Substitutions in a nanobody modelled against a DUF3303 protein

The target was a DUF3303 domain-containing protein from Actinomycetota.

Target sequence: MADSVLLFGWGVPIPGRETKALQVFGEAVEYFARLERDGRIEGMEPMLLEEHGGDLGGFFLIRGDHDGLAGLRGDDEFQRMVARAGLVVSNVGVVAGMTGERLQRLMAMWQEQVAELAEPAAMTAHA

Starting nanobody, numbered sequentially along the chain: EVQLVESGGGVVQPGGSLRLSCVASRITVSLSIIAWYRQTPGNQRDWLATIDQLGKITYADSVKGRFTVSRDNAKNTVYLQMNSLRPEDTALYYCRDLLTQYWGQGTLVTVSS

The two are predicted to dock like this:
């Protein structure tokens, strides 16, 4: 089960490039479907957002394991797809996220750090 | 609920032809990205071909030249024309809508002597 995601987001088609944006969108969907078949990702779900005044208009939610998705980000074909998207839509960005057990471990670590920062007497006691 | 229904499978001799249909409901095939897959027992589903919303068609190398995809927008249907069939083409054939991630139920194609 996937414990990591990539959020491949964009804004809106660049004016005058709407047909090319549609073409690149289809290319990306087919590319991620191939990666799913090849076992490099667990899946990809495209989403379009309602208008909200912000910079994010849509995204691909890409699920996979941590190392697989980290390797994907460095792959030349992936980088080419990111570059193509940036020429036809605004505000392209790719960001990693954590789910499942990785999320729980991160929250436990974060909670430990919150507790350490709240204990000034405990730090002086170790000296 | 999105539905995709495959049909046209059957038994055919090597070298024969079949045309599979994928009829969609609750989506419009010309506005989506529809792909054909096949599966043999004990294996993952293999991608065969995709037709996108611009009408662009891409084929897997294993079927290029033998299989042809077409679309009839009036019938909301995507077709897979399979020619020069071989025993290794025996499989359960599926269509999938790549935007909604829905699969059809599959139609069985058997190529045997």
């Amino acid at each position: 089960m996937a414990d990591s995601v990539l959020l491949f987001g964009w804004g809106v088609p660049i004016p005058g490039r709407e047909t090319k944006a549609l073409q690149v969108f289809g290319e990306a969907v087919e590319y991620f479907a191939r990666l799913e078949r090849d076992g490099r990702i667990e899946g990809m779900e495209p989403m379009l957002l309602e208008e909200h005044g912000g910079d994010l208009g849509g995204f691909f939610l890409i699920r996979g394991d941590h190392d697989g998705l980290a390797g994907l980000r460095g792959d030349d074909e992936f980088q080419r797809m990111v570059a193509r998207a940036g020429l036809v839509v605004s505000n392209v960005g790719v960001v990693a996220g954590m789910t499942g057990e990785r999320l729980q471990r991160l929250m436990a670590m974060w909670q430990e750090q919150v507790a350490e920062l709240a204990e000034p007497a405990a730090m002086t006691a170790h000296a | 609920e999105v539905q995709l229904v495959e049909s046209g499978g059957g038994v055919v001799q090597p070298g024969g032809s079949l045309r599979l249909s994928c009829v969609a409901s609750r989506i419009t095939v010309s506005l989506s990205i529809i792909a054909w897959y096949r599966q043999t027992p004990g294996n993952q589903r293999d991608w065969l071909a995709t037709i996108d919303q611009l009408g662009k068609i891409t084929y897997a190398d294993s079927v290029k030249g033998r299989f042809t995809v077409s679309r009839d927008n009036a019938k909301n249907t995507v077709y897979l024309q399979m020619n020069s069939l071989r025993p290794e083409d025996t499989a359960l054939y599926y269509c999938r809508d790549l935007l909604t991630q829905y699969w059809g139920q599959g139609t069985l194609v058997t190529v045997s002597s």

All structures and binding effects described here were computed, and however plausible they seem, none was measured.

The first mutant, Q101N in CDR3, was predicted to improve binding. Both glutamine and asparagine hydrogen-bonded to the backbone of M44, on a target strand, and the nanobody's I33 gained a contact with target F25. The shorter amide may have held the same bond with less flexibility to lose. This became the best design so far.

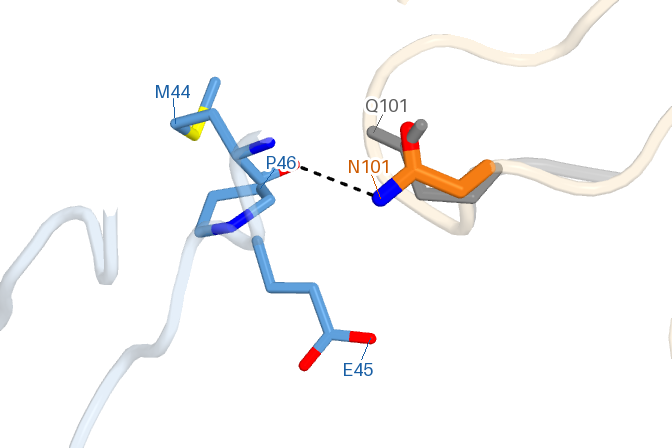
Q101N beside target M44, E45 and P46, with the old side chain gray, the new one orange and target residues blue. The close-ups each come from a single predicted structure, whose polar contacts are dashed; a bond that most other predictions lack is treated as absent in the text.

I33R, in CDR1, was strongly disfavored by the calculation. Isoleucine had rested against F25 and V29 on a target helix, whereas the mutant could not be placed reliably. A long, charged side chain probably had no comfortable way to sit on that nonpolar surface.

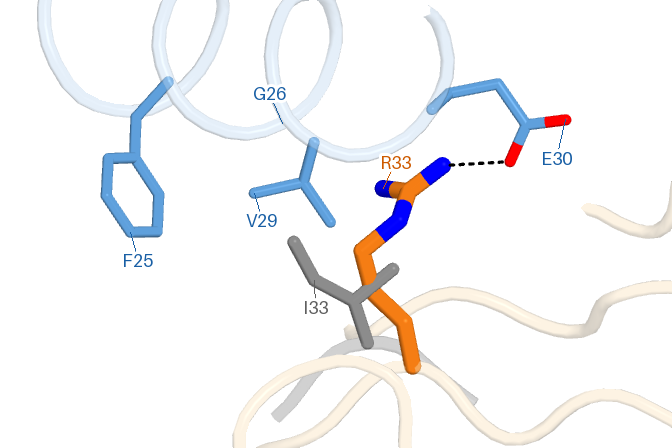
I33R with target F25, G26, V29 and E30.

Combining D52T and L54V in CDR2 with N101Y gave a large predicted loss. The aspartate had sat near the like-charged E30 of the target, the leucine against L22 and Q23, and the asparagine at the M44 backbone. No dependable model of the complex emerged, and the three effects could not be separated.

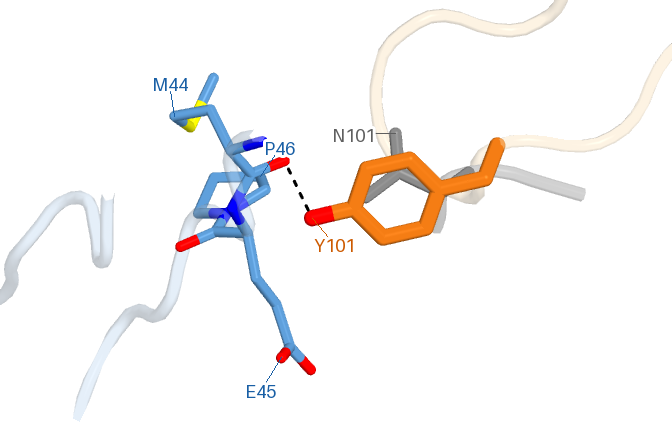
N101Y with target M44, E45 and P46.

The CDR2 mutant Q53Y was expected to be a stronger binder. Glutamine had only leaned on target L22. Tyrosine lay against both L22 and F25 and hydrogen-bonded to the backbone of L22 and G26. Because glycine has no side chain, G26 probably left room for a ring to lie close to the helix. Nanobody I33 lost its contact with F25, and L54 its contact with L22, apparently an acceptable trade. Y53 was carried forward alongside N101.

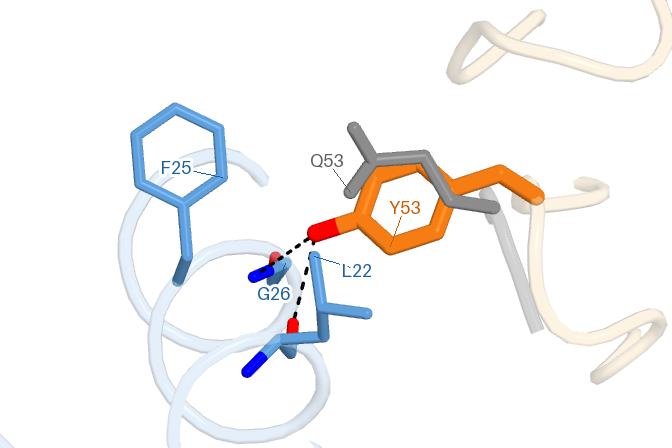
Q53Y with target L22, F25 and G26.

Y53R, L98N and L99P together made a much poorer predicted binder, with no reliable pose. The tyrosine was gone, as were two CDR3 leucines, L98 against target V29 and A33, and L99 against F25 and V29. Removing so much nonpolar contact was a likely cause, and proline may also have distorted the loop.

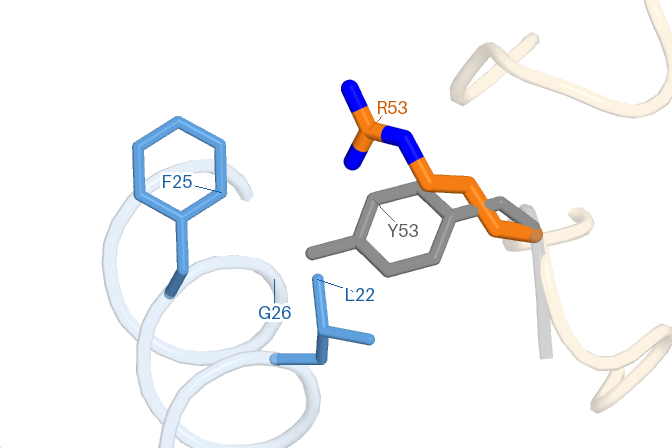
Y53R, overlaid on the earlier design's pose, with target L22, F25 and G26.

L98K alone was predicted to impair binding severely. Lysine still reached target V29 and A33 and even added a salt bridge to E30, while nanobody D52 was no longer close to that glutamate. The neighboring L99, however, lost V29. The ion pair perhaps failed to repay the cost of drawing a charge out of water onto a nonpolar patch.

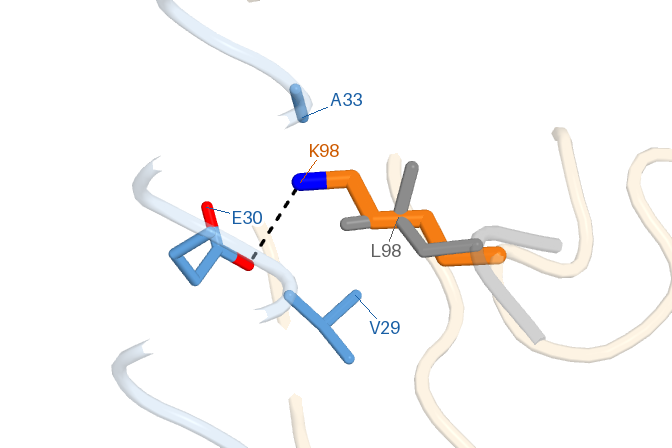
L98K with target V29, E30 and A33.

The calculation strongly disfavored Y53L with N101Q. Leucine touched only target F25, giving up the tyrosine's contact with L22 and its backbone hydrogen bonds, although nanobody L54 regained L22. Glutamine still bonded to M44, but restored the residue that had fared worse in the first comparison. Both substitutions may have contributed.

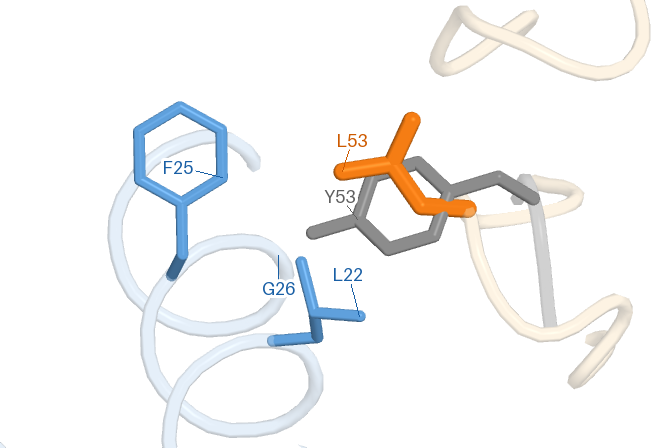
Y53L with target L22, F25 and G26.

L99R produced a large predicted loss. Arginine kept the leucine's contact with target F25 but not with V29, and the effects spread. Nanobody I33 moved from V29 to G26 and E30, T50 lost E30, and Y53 lost its bond to the L22 backbone. A new hydrogen bond from N101 to target E45 did not compensate. The long, charged side chain seemed to unsettle the fit along the helix.

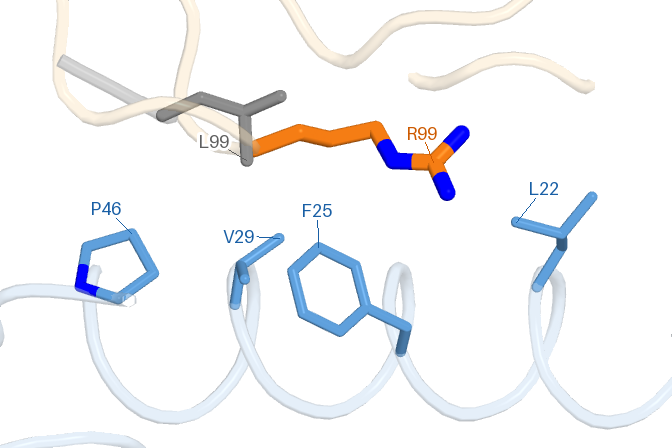
L99R with target L22, F25, V29 and P46.

A mutant carrying D52G, Y53R and R96S was expected to be a far weaker binder and yielded no trustworthy pose. It removed the aspartate near target E30, but also the tyrosine's hold on the helix and the salt bridge from R96, in CDR3, to target E36. Those losses could have hidden any relief of charge repulsion.

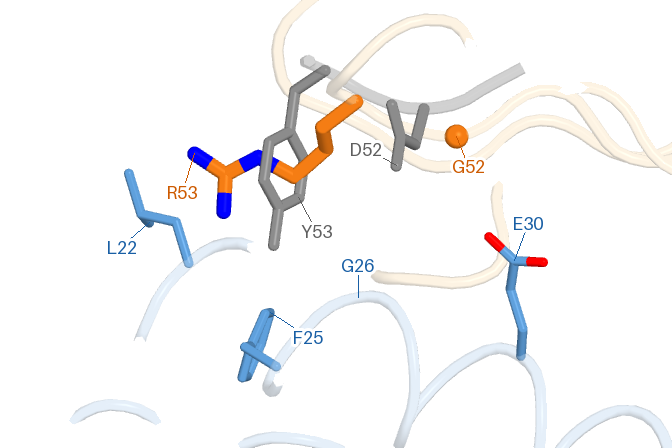
Y53R and D52G with target L22, F25, G26 and E30.

With L99H, predicted binding was badly impaired. Histidine touched target F25 and V29 just as leucine had, while nanobody Y53 traded packing on F25 for G26, and I33 gained G26 and E30. These contacts did not explain so large a loss. A flat, polar ring may simply have suited the site less than a branched hydrocarbon.

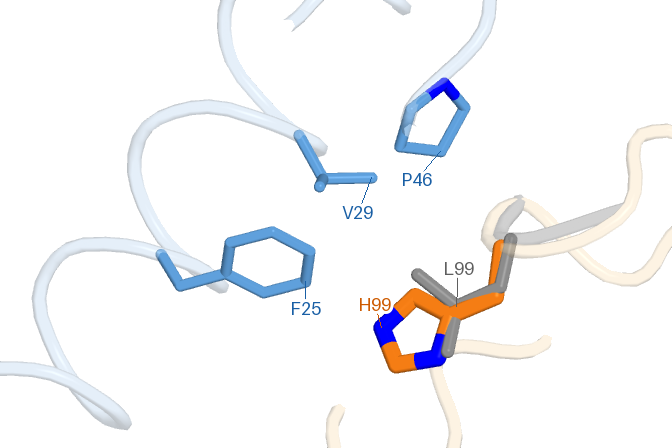
L99H with target F25, V29 and P46.

Y53M was a poorer predicted binder. Methionine preserved the packing against target L22 and F25 but made neither backbone hydrogen bond. Added contacts from nanobody L54 to L22 and from L99 to P46 did not make up the difference. This single substitution suggested that tyrosine offered more than nonpolar bulk, probably through its hydrogen bonding and rigid shape.

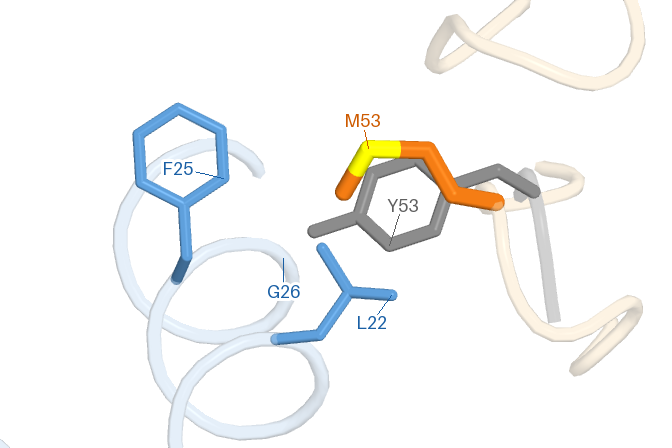
Y53M with target L22, F25 and G26.

T50N with L54M, both in CDR2, gave a predicted gain. Asparagine lay against target E30 as threonine had. Methionine, longer and more flexible than leucine, extended a contact with Q23 alone to take in T19 and L22. Nanobody I33 also gained G26 and E30, while Y53 lost F25. Broader coverage of the helix may have helped, though neither substitution was tested alone. Both joined the best design so far.

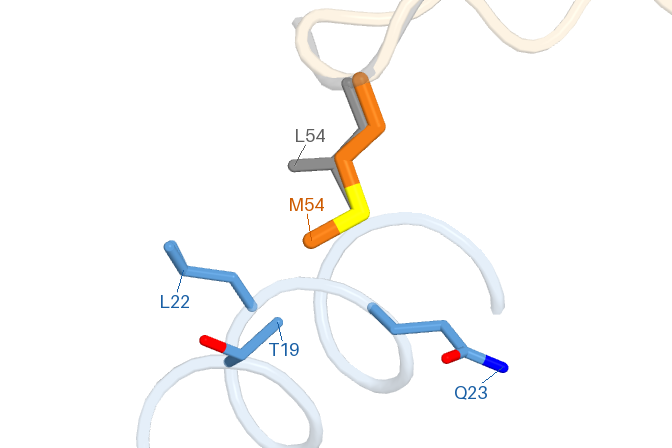
L54M with target T19, L22 and Q23.

I33W, D52S and R96K were together strongly disfavored, and the calculation could not settle on a complex. Tryptophan may have been too bulky for the space isoleucine filled against target G26, V29 and E30. Lysine kept the charge of R96 but might not have reproduced its pairing with E36. Any effect of serine near E30 was obscured.

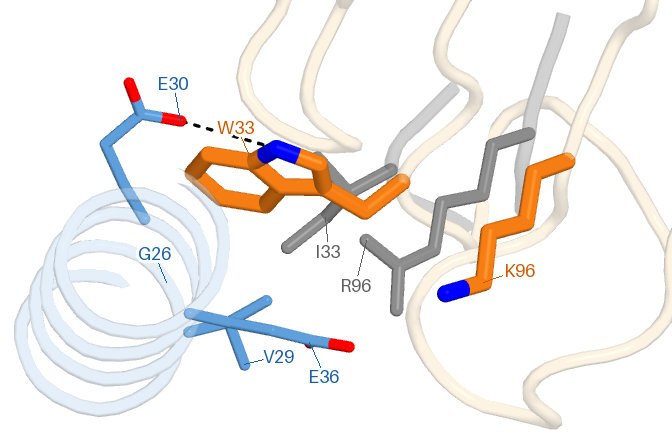
I33W and R96K with target G26, V29, E30 and E36.

Pairing T58S in CDR2 with L98M was predicted to impair binding greatly. Serine hydrogen-bonded to target E30, which threonine had by then only grazed, and methionine kept the leucine's contacts with V29 and A33. Nanobody Y53 regained F25, but I33 lost G26 and E30, and M54 lost T19. Such modest changes did not readily account for the size of the loss.

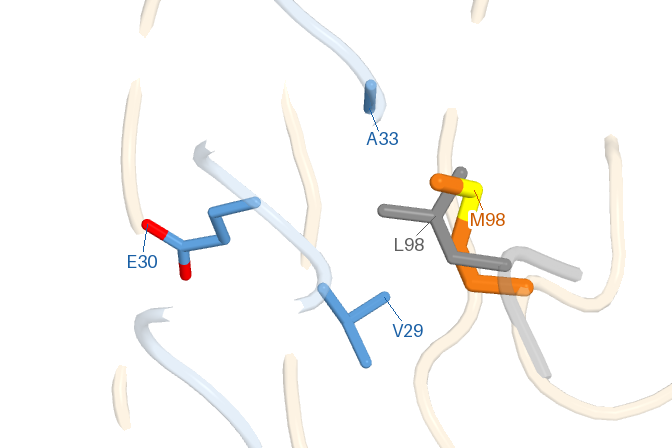
L98M with target V29, E30 and A33.

L99R, now on the design containing N50 and M54, again gave a much poorer predicted binder. The pose shifted, and where leucine had sat against target F25 and V29, arginine merely brushed them and their neighbors. Nanobody N101 gained contacts with E45 and P46, but I33 lost V29, N50 lost E30, and Y53 lost its bond to L22. The similar result in two backgrounds supported a preference for a nonpolar side chain here.

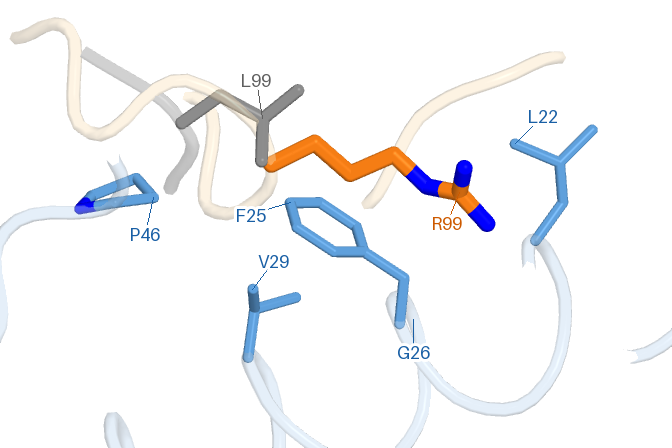
L99R with target L22, F25, G26, V29 and P46.

N50Y combined with N101L led to a large predicted loss. Tyrosine kept the contact with target E30 and added a hydrogen bond to its backbone. Leucine rested on E45 but had no amide to bond with M44. Nanobody I33 also lost E30, and M54 lost T19 and L22. The missing strand bond, crowding by the ring, or both could have been responsible.

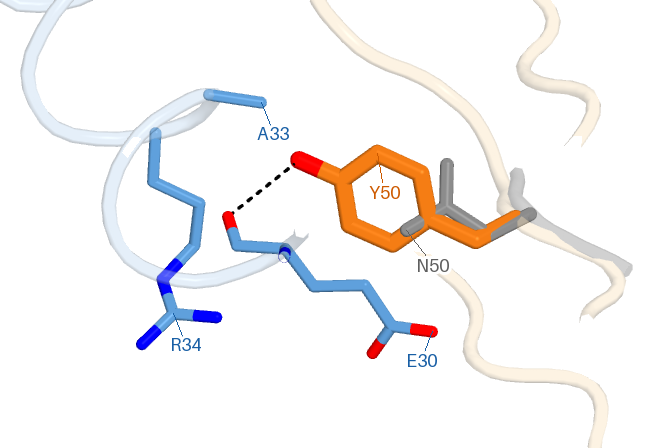
N50Y with target E30, A33 and R34.

S30R in CDR1, with D52N and K56S in CDR2, was favored by the calculation. Position 30 made no consistent target contact before or after, and serine 56 gave up the lysine's faint contacts with target E27 and E30. At position 52, a negative charge beside E30 became a neutral amide that hydrogen-bonded to it. Nanobody N50 also gained a bond to E30, while M54 lost T19. Replacing repulsion with hydrogen bonds was the most plausible explanation, although D52N was not tested alone. All three substitutions were kept.

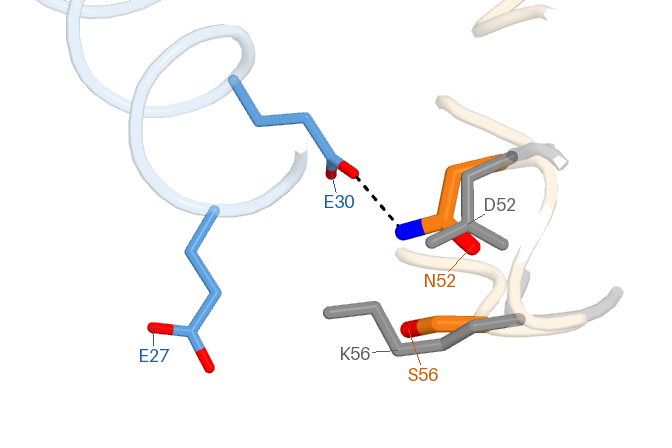
D52N and K56S with target E27 and E30.

That mutant was the best design overall. It carried S30R, T50N, D52N, Q53Y, L54M, K56S and Q101N, had a confidently modelled interface, and was expected to be a far stronger binder than the starting nanobody.

Final sequence: EVQLVESGGGVVQPGGSLRLSCVASRITVRLSIIAWYRQTPGNQRDWLANINYMGSITYADSVKGRFTVSRDNAKNTVYLQMNSLRPEDTALYYCRDLLTNYWGQGTLVTVSS

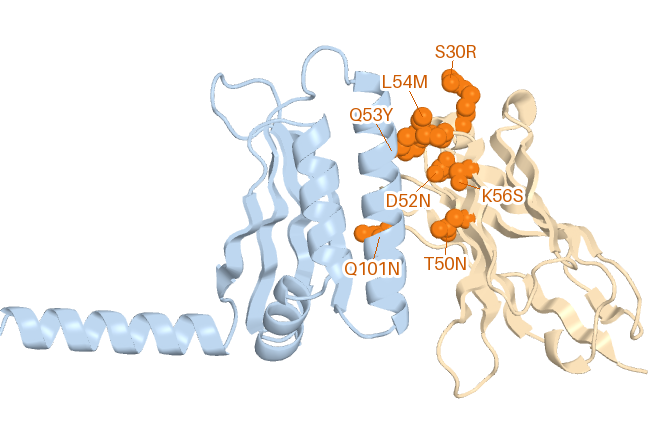
The final complex, with the target pale blue, the nanobody pale orange and side chains that differ from the start as orange spheres.

The predictions favored a binder that covered the target's helical surface at F25, G26, V29 and A33 with moderately sized hydrocarbon side chains, here I33, L98 and L99. Tyrosine was preferred at binder position 53, lying against target L22 and G26 and bonding to their backbone, and the best design had M54 beside it on Q23. Around this core, the favored arrangement placed neutral amides at positions 50 and 52 to meet target E30, and a short amide at 101 to meet the M44 backbone. It also retained R96 opposite target E36, with framework W47 resting on R37.

The calculations argued against charge at binder positions 33, 98 and 99, against histidine at 99, and against giving up the tyrosine at 53. Less certainly, since these changes came in combinations, they discouraged bulky rings at 33 and 50, an acid facing E30, and loss of the amide at 101. An added salt bridge or hydrogen bond did not rescue predicted binding in any mutant that altered the nonpolar core.